The target is a bacterial phosphoesterase.

Target sequence: MRALVLSDTHGLLRPEVLALLPQAELVIHAGDVGKPEVLSALQQAATGPVHAVRGNVDTSSSLSDLPATELIEAGGRFLYLLHRLDDLDLSPQAAGIDAVIFGHTHRPEQRREGGVLYLNPGSVGPRRFSLPVACAWLDLPSLDVTPVHL

Starting minibinder sequence: MSVDEEIERLIEELMRHQRFGNEEESYRLFARAVKLSPESRRFRFSLGVADDKVYFKIRDEETGRAYAGKVPLEEFEEELAK

Predicted starting complex, target first:
Amino acid sequence: MRALVLSDTHGLLRPEVLALLPQAELVIHAGDVGKPEVLSALQQAATGPVHAVRGNVDTSSSLSDLPATELIEAGGRFLYLLHRLDDLDLSPQAAGIDAVIFGHTHRPEQRREGGVLYLNPGSVGPRRFSLPVACAWLDLPSLDVTPVHL
Amino acid sequence: MSVDEEIERLIEELMRHQRFGNEEESYRLFARAVKLSPESRRFRFSLGVADDKVYFKIRDEETGRAYAGKVPLEEFEEELAK
Repeated sequence: MRALVLSDTHGLLRPEVLALLPQAELVIHAGDVGKPEVLSALQQAATGPVHAVRGNVDTSSSLSDLPATELIEAGGRFLYLLHRLDDLDLSPQAAGIDAVIFGHTHRPEQRREGGVLYLNPGSVGPRRFSLPVACAWLDLPSLDVTPVHL
Repeated sequence: MSVDEEIERLIEELMRHQRFGNEEESYRLFARAVKLSPESRRFRFSLGVADDKVYFKIRDEETGRAYAGKVPLEEFEEELAK
């Protein structure tokens, strides 16, 4: 199973992201969607489920109704989705969570601690400072991460 | 009401209290759900202990939804013993 992991769109849905959706069996948005139209377009173009959590800028309209966290079971794995890693309030290891997926910093990051993958895909929104425009493929159940730079 | 219908209600209320940090309501509701869990055909419970807390996952085999949270260990164990 192949998931497209993206974050921090801030109201911008890039054509390059839309072009990846036919390959995605699952779409995961780690927050700061920015505009409801981004989520609607992902849902319309995706071939499978789209999961999204509320980020710091998601304060109005249907975006305010997004959950702060989500536990996703996919491809034999448990994925815990939230926007800010600092808001993590449980032990992924003790809970049997295989990956924590987050955003906020716009900085791509992957690391493994205690058998848990910590993944920030970066941001596919407007370029911020000298940070890359990025998202990631997540393969399940292997938890292999393939960065995608736009 | 079936066991699984009761567990579903308990999970819904539990997750509301988890979100708001209502610790006493959380461990009471979770303990009630755990006590019913051996009779459940729909829900699978998984618990891990770290420090002074129980971290849980609950899988709804019918809908594919999953839930995670935590309760204080000592209070949860006392509630189970009642």

All structures and binding outcomes here are computed predictions, with no experimental measurements behind them.

## Variant 1: A66I

Binder Ala66, on strand 3, rests against target Leu71. Under A66I, the predicted affinity moves sharply downward. The variant has no reliable placement on the target, which suggests that a branched side chain does not fit where the methyl group sits. The starting design remains the current lead.

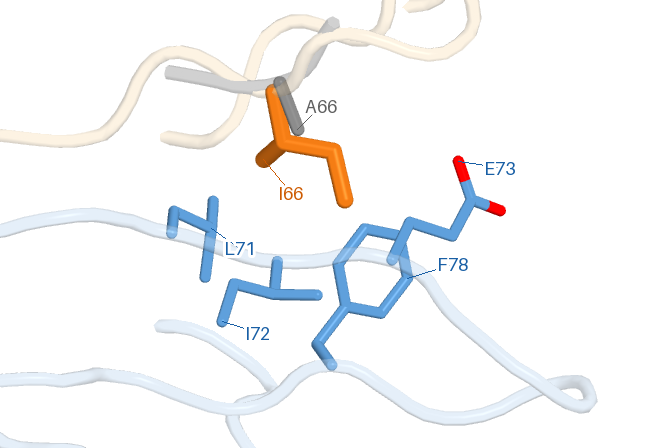
A66I overlaid on the earlier pose, with the old side chain in gray, the new one in orange, and target Leu71, Ile72, Glu73 and Phe78 in blue. Throughout, dashed lines are the polar contacts of just the one model drawn; the text follows the consensus of the predictions, so the two can differ.

## Variant 2: A68Y

Binder Ala68, also on strand 3, only grazes target Leu71 and Leu90. For the binder carrying A68Y, the predicted association is strongly disfavored relative to the current lead. No convincing bound arrangement emerges. The space beside the two leucines may be too shallow for an aromatic ring.

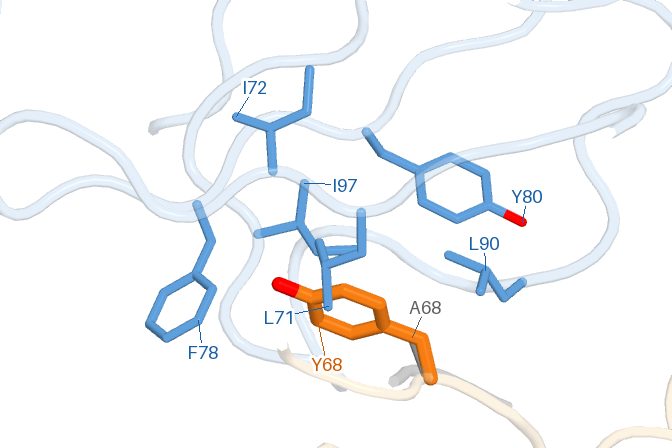
A68Y overlaid on the earlier pose, near target Leu71, Tyr80, Leu90 and Ile97.

## Variant 3: Y55M

Binder Tyr55, on strand 2, lies against target Leu90 and Ser91 in a loop and Ala94 and Ala95 in a helix. With Y55M, the binder is predicted to end up binding worse, and its position on the target becomes uncertain. Methionine is hydrophobic, but its flexible chain probably covers this patch less well than a broad, rigid ring. Tyr55 stays.

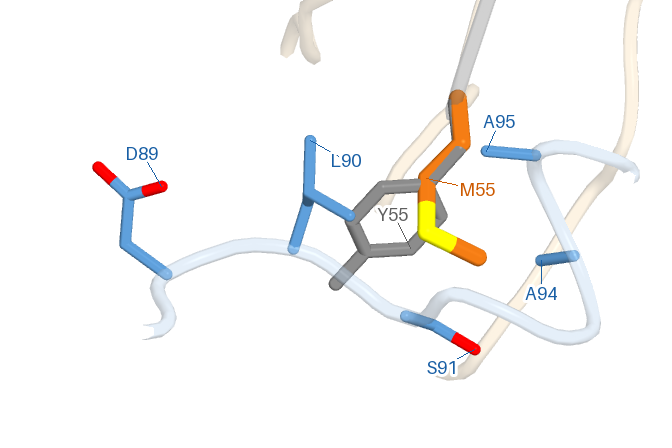
Y55M overlaid on the earlier pose, beside target Leu90, Ser91, Ala94 and Ala95.

## Variant 4: K57R+Y67W

Binder Lys57, on strand 2, contacts target Leu71, Phe78, Ala95 and Gly96, and hydrogen-bonds to the backbone of the last two. Binder Tyr67, on strand 3, just brushes target Leu71. For the K57R+Y67W variant, the modelled interface binds far better, and this becomes the current lead.

Arg57 keeps both hydrogen bonds and the packing against Leu71 and Phe78, while Trp67 remains marginal. Arginine's flat guanidinium group may suit the backbone carbonyls better, or tryptophan may support the binder's sheet. Because the edits arrive together, neither can take the credit alone.

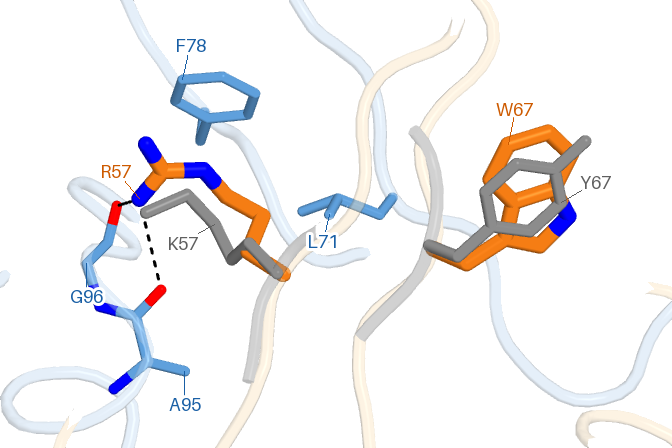
K57R+Y67W with target Leu71, Phe78, Ala95 and Gly96.

## Variant 5: A66S

In the current lead, binder Ala66 touches both Leu71 and Phe78 of the target. Variant A66S gives a large loss in predicted affinity, with no dependable binding geometry. Serine adds little bulk, so the likelier cost is a polar hydroxyl pressed against two hydrophobic side chains.

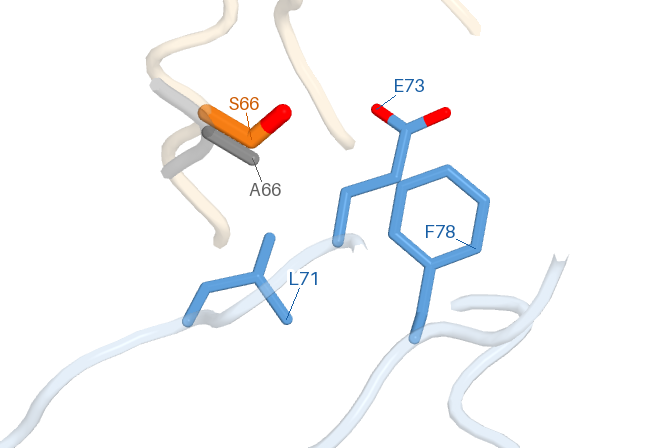
A66S with target Leu71, Glu73 and Phe78.

## Variant 6: K70R

Binder Lys70, on strand 3, hydrogen-bonds to the backbone of Asp89 in a target loop. Under K70R, the computed affinity falls steeply, and the binder cannot be placed with confidence. The positive charge is retained, so the shape or reach of lysine probably matters here.

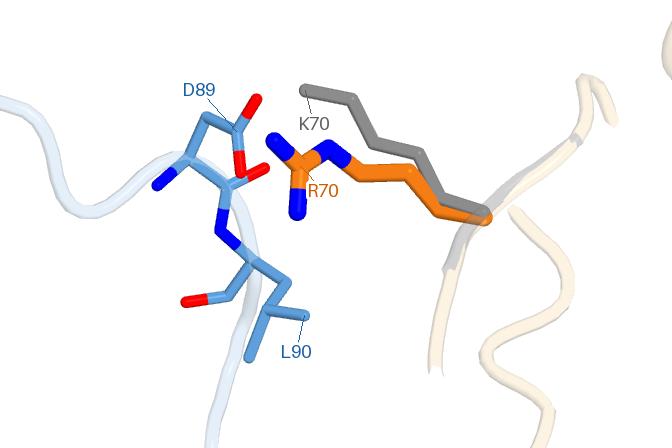
K70R overlaid on the earlier pose, next to target Asp89 and Leu90.

## Variant 7: R59F

Binder Arg59, on strand 2, lies against target Glu73 and Phe78 and forms a salt bridge with Glu73. For the binder carrying R59F, the predicted association is strongly favored over the current lead, and the edit is carried forward.

Phe59 touches the same two residues without the salt bridge. Elsewhere, binder Gly48 gains a backbone-to-backbone hydrogen bond with target Ala94, and binder Arg57 loses its bond to target Ala95. Aromatic packing against Phe78 may be worth more than a charge pair that competes with water, and a small reseating of the binder may also contribute.

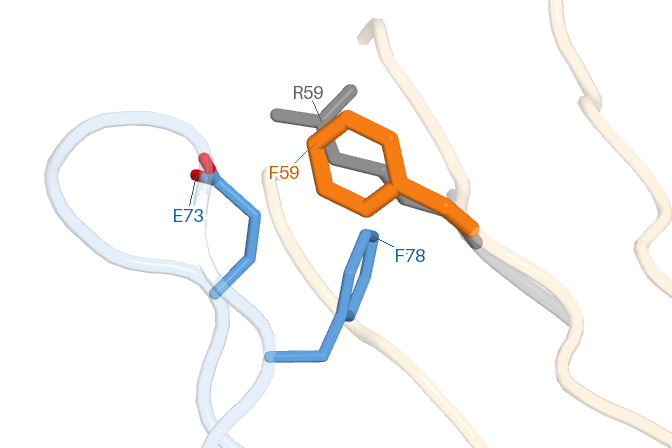
R59F with target Glu73 and Phe78.

## Variant 8: A66W

Binder Ala66 still sits against target Leu71 and Phe78. With A66W, the binder is expected to end up binding far worse. No well-defined complex is obtained, most likely because the indole ring needs much more room than this site offers.

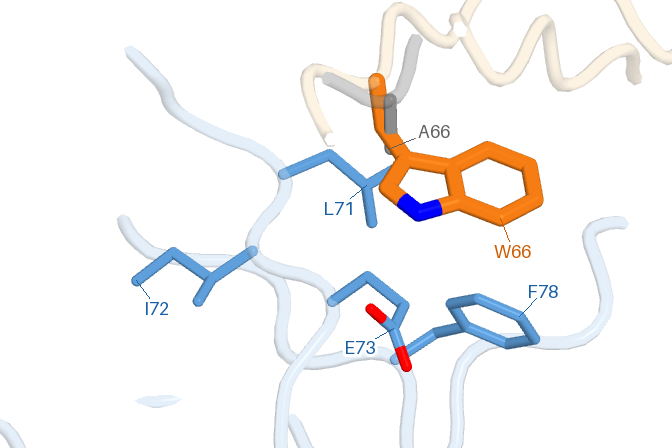
A66W with target Leu71, Ile72, Glu73 and Phe78.

## Variant 9: F59K+W67Y

Binder Phe59 contacts target Glu73 and Phe78, while binder Trp67 skims target Leu71. For the F59K+W67Y variant, the modelled interface binds far worse, and neither edit is kept.

Lys59 forms a salt bridge with Glu73 but gives up Phe78. Tyr67 stays peripheral, and binder Arg57 regains its hydrogen bond to target Ala95. Lost aromatic packing would agree with variant 7, although the effect of position 67 cannot be separated out.

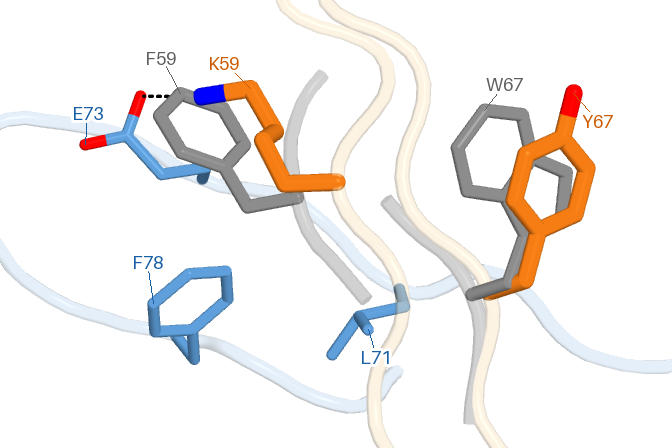
F59K+W67Y with target Leu71, Glu73 and Phe78.

## Variant 10: S46Y+F56V

Binder Ser46, on strand 1, and Phe56, on strand 2, each make only glancing contact with target Ala95. Variant S46Y+F56V shows a large loss in predicted affinity. It has no trustworthy placement, so contacts cannot explain the result. Tyrosine might crowd the target, or valine might weaken the binder's own packing.

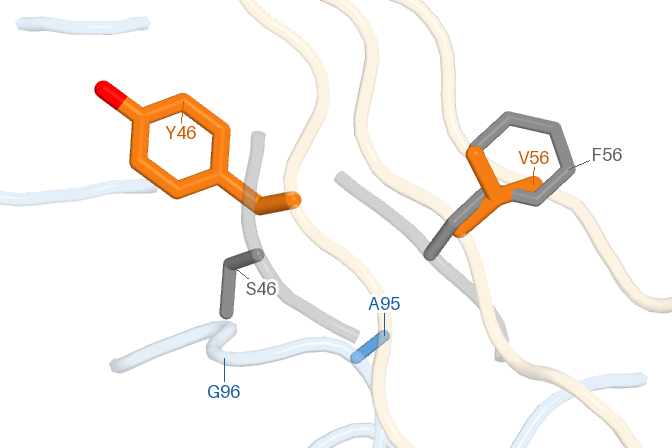
S46Y+F56V with target Ala95 and Gly96.

## Variant 11: K70H

Binder Lys70 holds its hydrogen bond to the backbone of target Asp89 in the current lead. Under K70H, the predicted affinity moves far downward. His70 makes the same bond, but the binder shifts on the target. The shorter side chain may reach Asp89 only at the expense of the fit elsewhere. Lys70 stays.

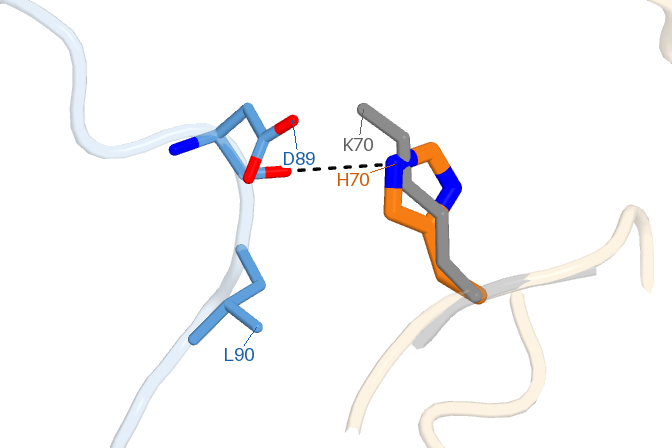
K70H with target Asp89 and Leu90.

## Variant 12: S46K

Binder Ser46 scarcely reaches target Ala95. For the binder carrying S46K, the computed association is favored over the current lead, which it replaces. Lys46 lies against Gly96 in a target loop. Its long, slender chain plausibly spans a gap that serine leaves open.

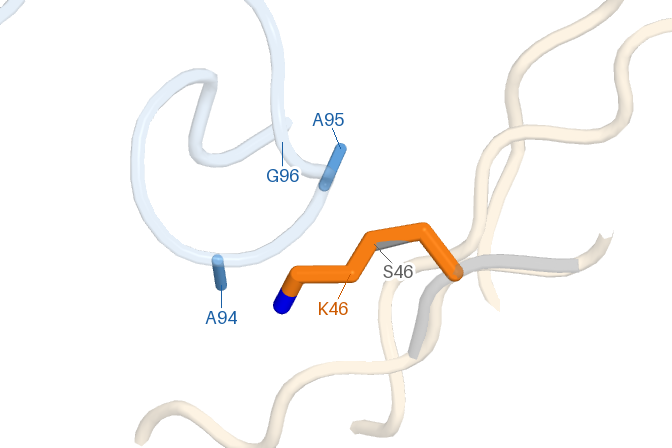
S46K with target Ala94, Ala95 and Gly96.

## Variant 13: A66I

The edit from variant 1 is now made in the current lead, where binder Ala66 meets target Leu71 and Phe78. With A66I, the binder ends up with far weaker predicted binding and again lacks a credible docked position. The edits adopted in between apparently open no extra room here.

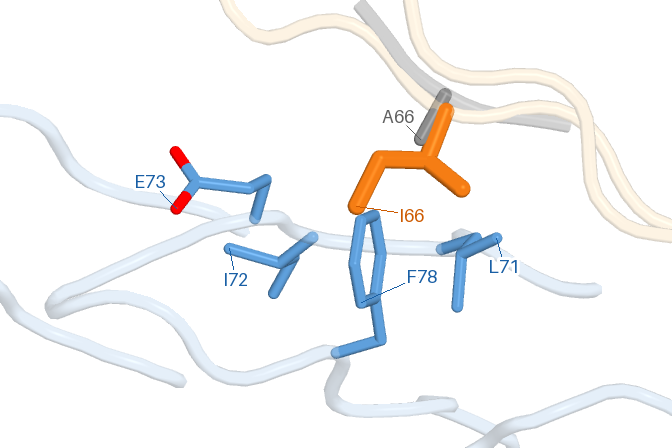
A66I overlaid on the earlier pose, among target Leu71, Ile72, Glu73 and Phe78.

## Variant 14: K46A

Binder Lys46 rests on target Gly96. For the K46A variant, the interface is predicted to bind much worse. Ala46 makes no consistent contact with the target, and binder Arg57 recovers its hydrogen bond to target Ala95 without making up the loss. This supports a need for reach at position 46, though lysine's charge may also play a part.

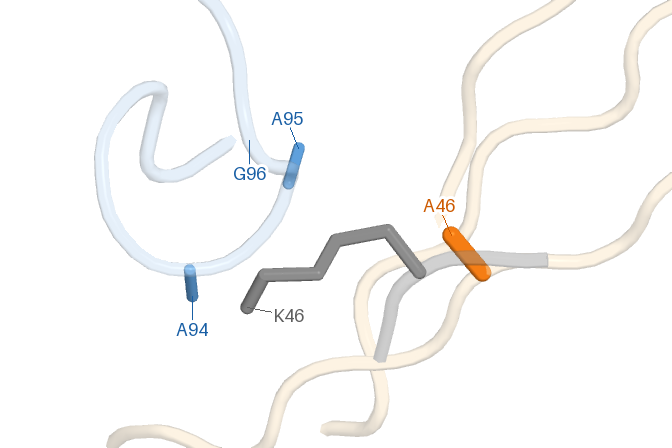
K46A with target Ala94, Ala95 and Gly96.

## Variant 15: A66W

Tryptophan again replaces binder Ala66 against target Leu71 and Phe78, this time with Lys46 in the binder. Variant A66W brings a large loss in computed affinity. How it would sit on the target is unresolved, and crowding remains the likely cause.

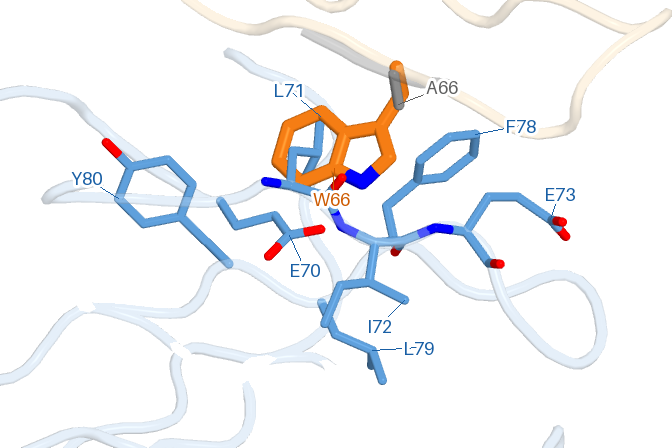
A66W overlaid on the earlier pose, with target residues including Leu71, Glu73, Phe78 and Tyr80.

## Variant 16: A66L

Leucine takes the place of binder Ala66, next to target Leu71 and Phe78. Under A66L, the predicted affinity drops sharply, and the current lead stands. Leu66 keeps both contacts and adds target Ile72 and Glu73, so the contacts alone do not explain the loss. Fitting in the larger side chain may strain the rest of the interface.

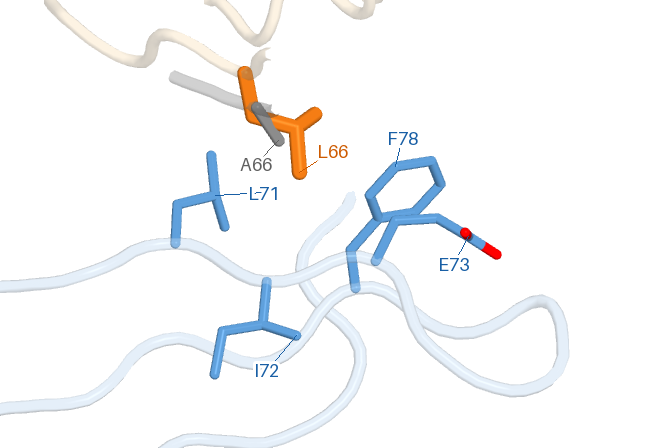
A66L with target Leu71, Ile72, Glu73 and Phe78.

## Final design

The best design overall is variant 12, which carries S46K+K57R+R59F+Y67W relative to the start. It is predicted to bind far better than the starting design, and its interface is modelled with confidence.

Final sequence: MSVDEEIERLIEELMRHQRFGNEEESYRLFARAVKLSPESRRFRFKLGVADDKVYFRIFDEETGRAWAGKVPLEEFEEELAK

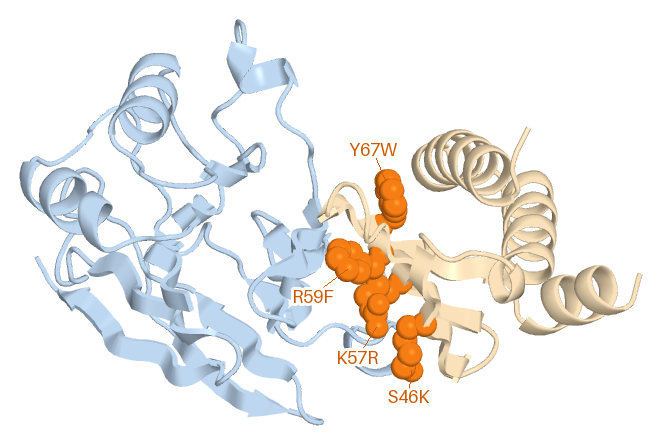
The whole final complex, with the target in pale blue, the binder in pale orange and the side chains that differ from the start as orange spheres.

## What this target wants

The predictions favor three binder strands covering two target patches: the strand residues Leu71, Glu73 and Phe78, and the loop and helix stretch from Asp89 to Gly96.

On the first patch, they favor an aromatic ring at binder position 59 over a salt bridge to Glu73, and a small, nonpolar alanine at 66. Binder Arg57 links the patches by lying against Leu71 and Phe78 while hydrogen-bonding to the Gly96 backbone, though its benefit is seen only together with Trp67.

On the second patch, they favor the broad ring of binder Tyr55, a long lysine at 46 reaching target Gly96, and lysine rather than arginine or histidine at 70. The hydrogen bonds here all go to the target's backbone, including the one from binder Gly48 to Ala94, so geometry probably matters more than charge pairing.

The predictions argue against added bulk or polarity at binder position 66, a large ring at 68, methionine at 55 and a short side chain at 46. S46Y+F56V and F59K+W67Y are disfavored as pairs. Extra contacts or a recovered hydrogen bond do not by themselves mean better predicted binding.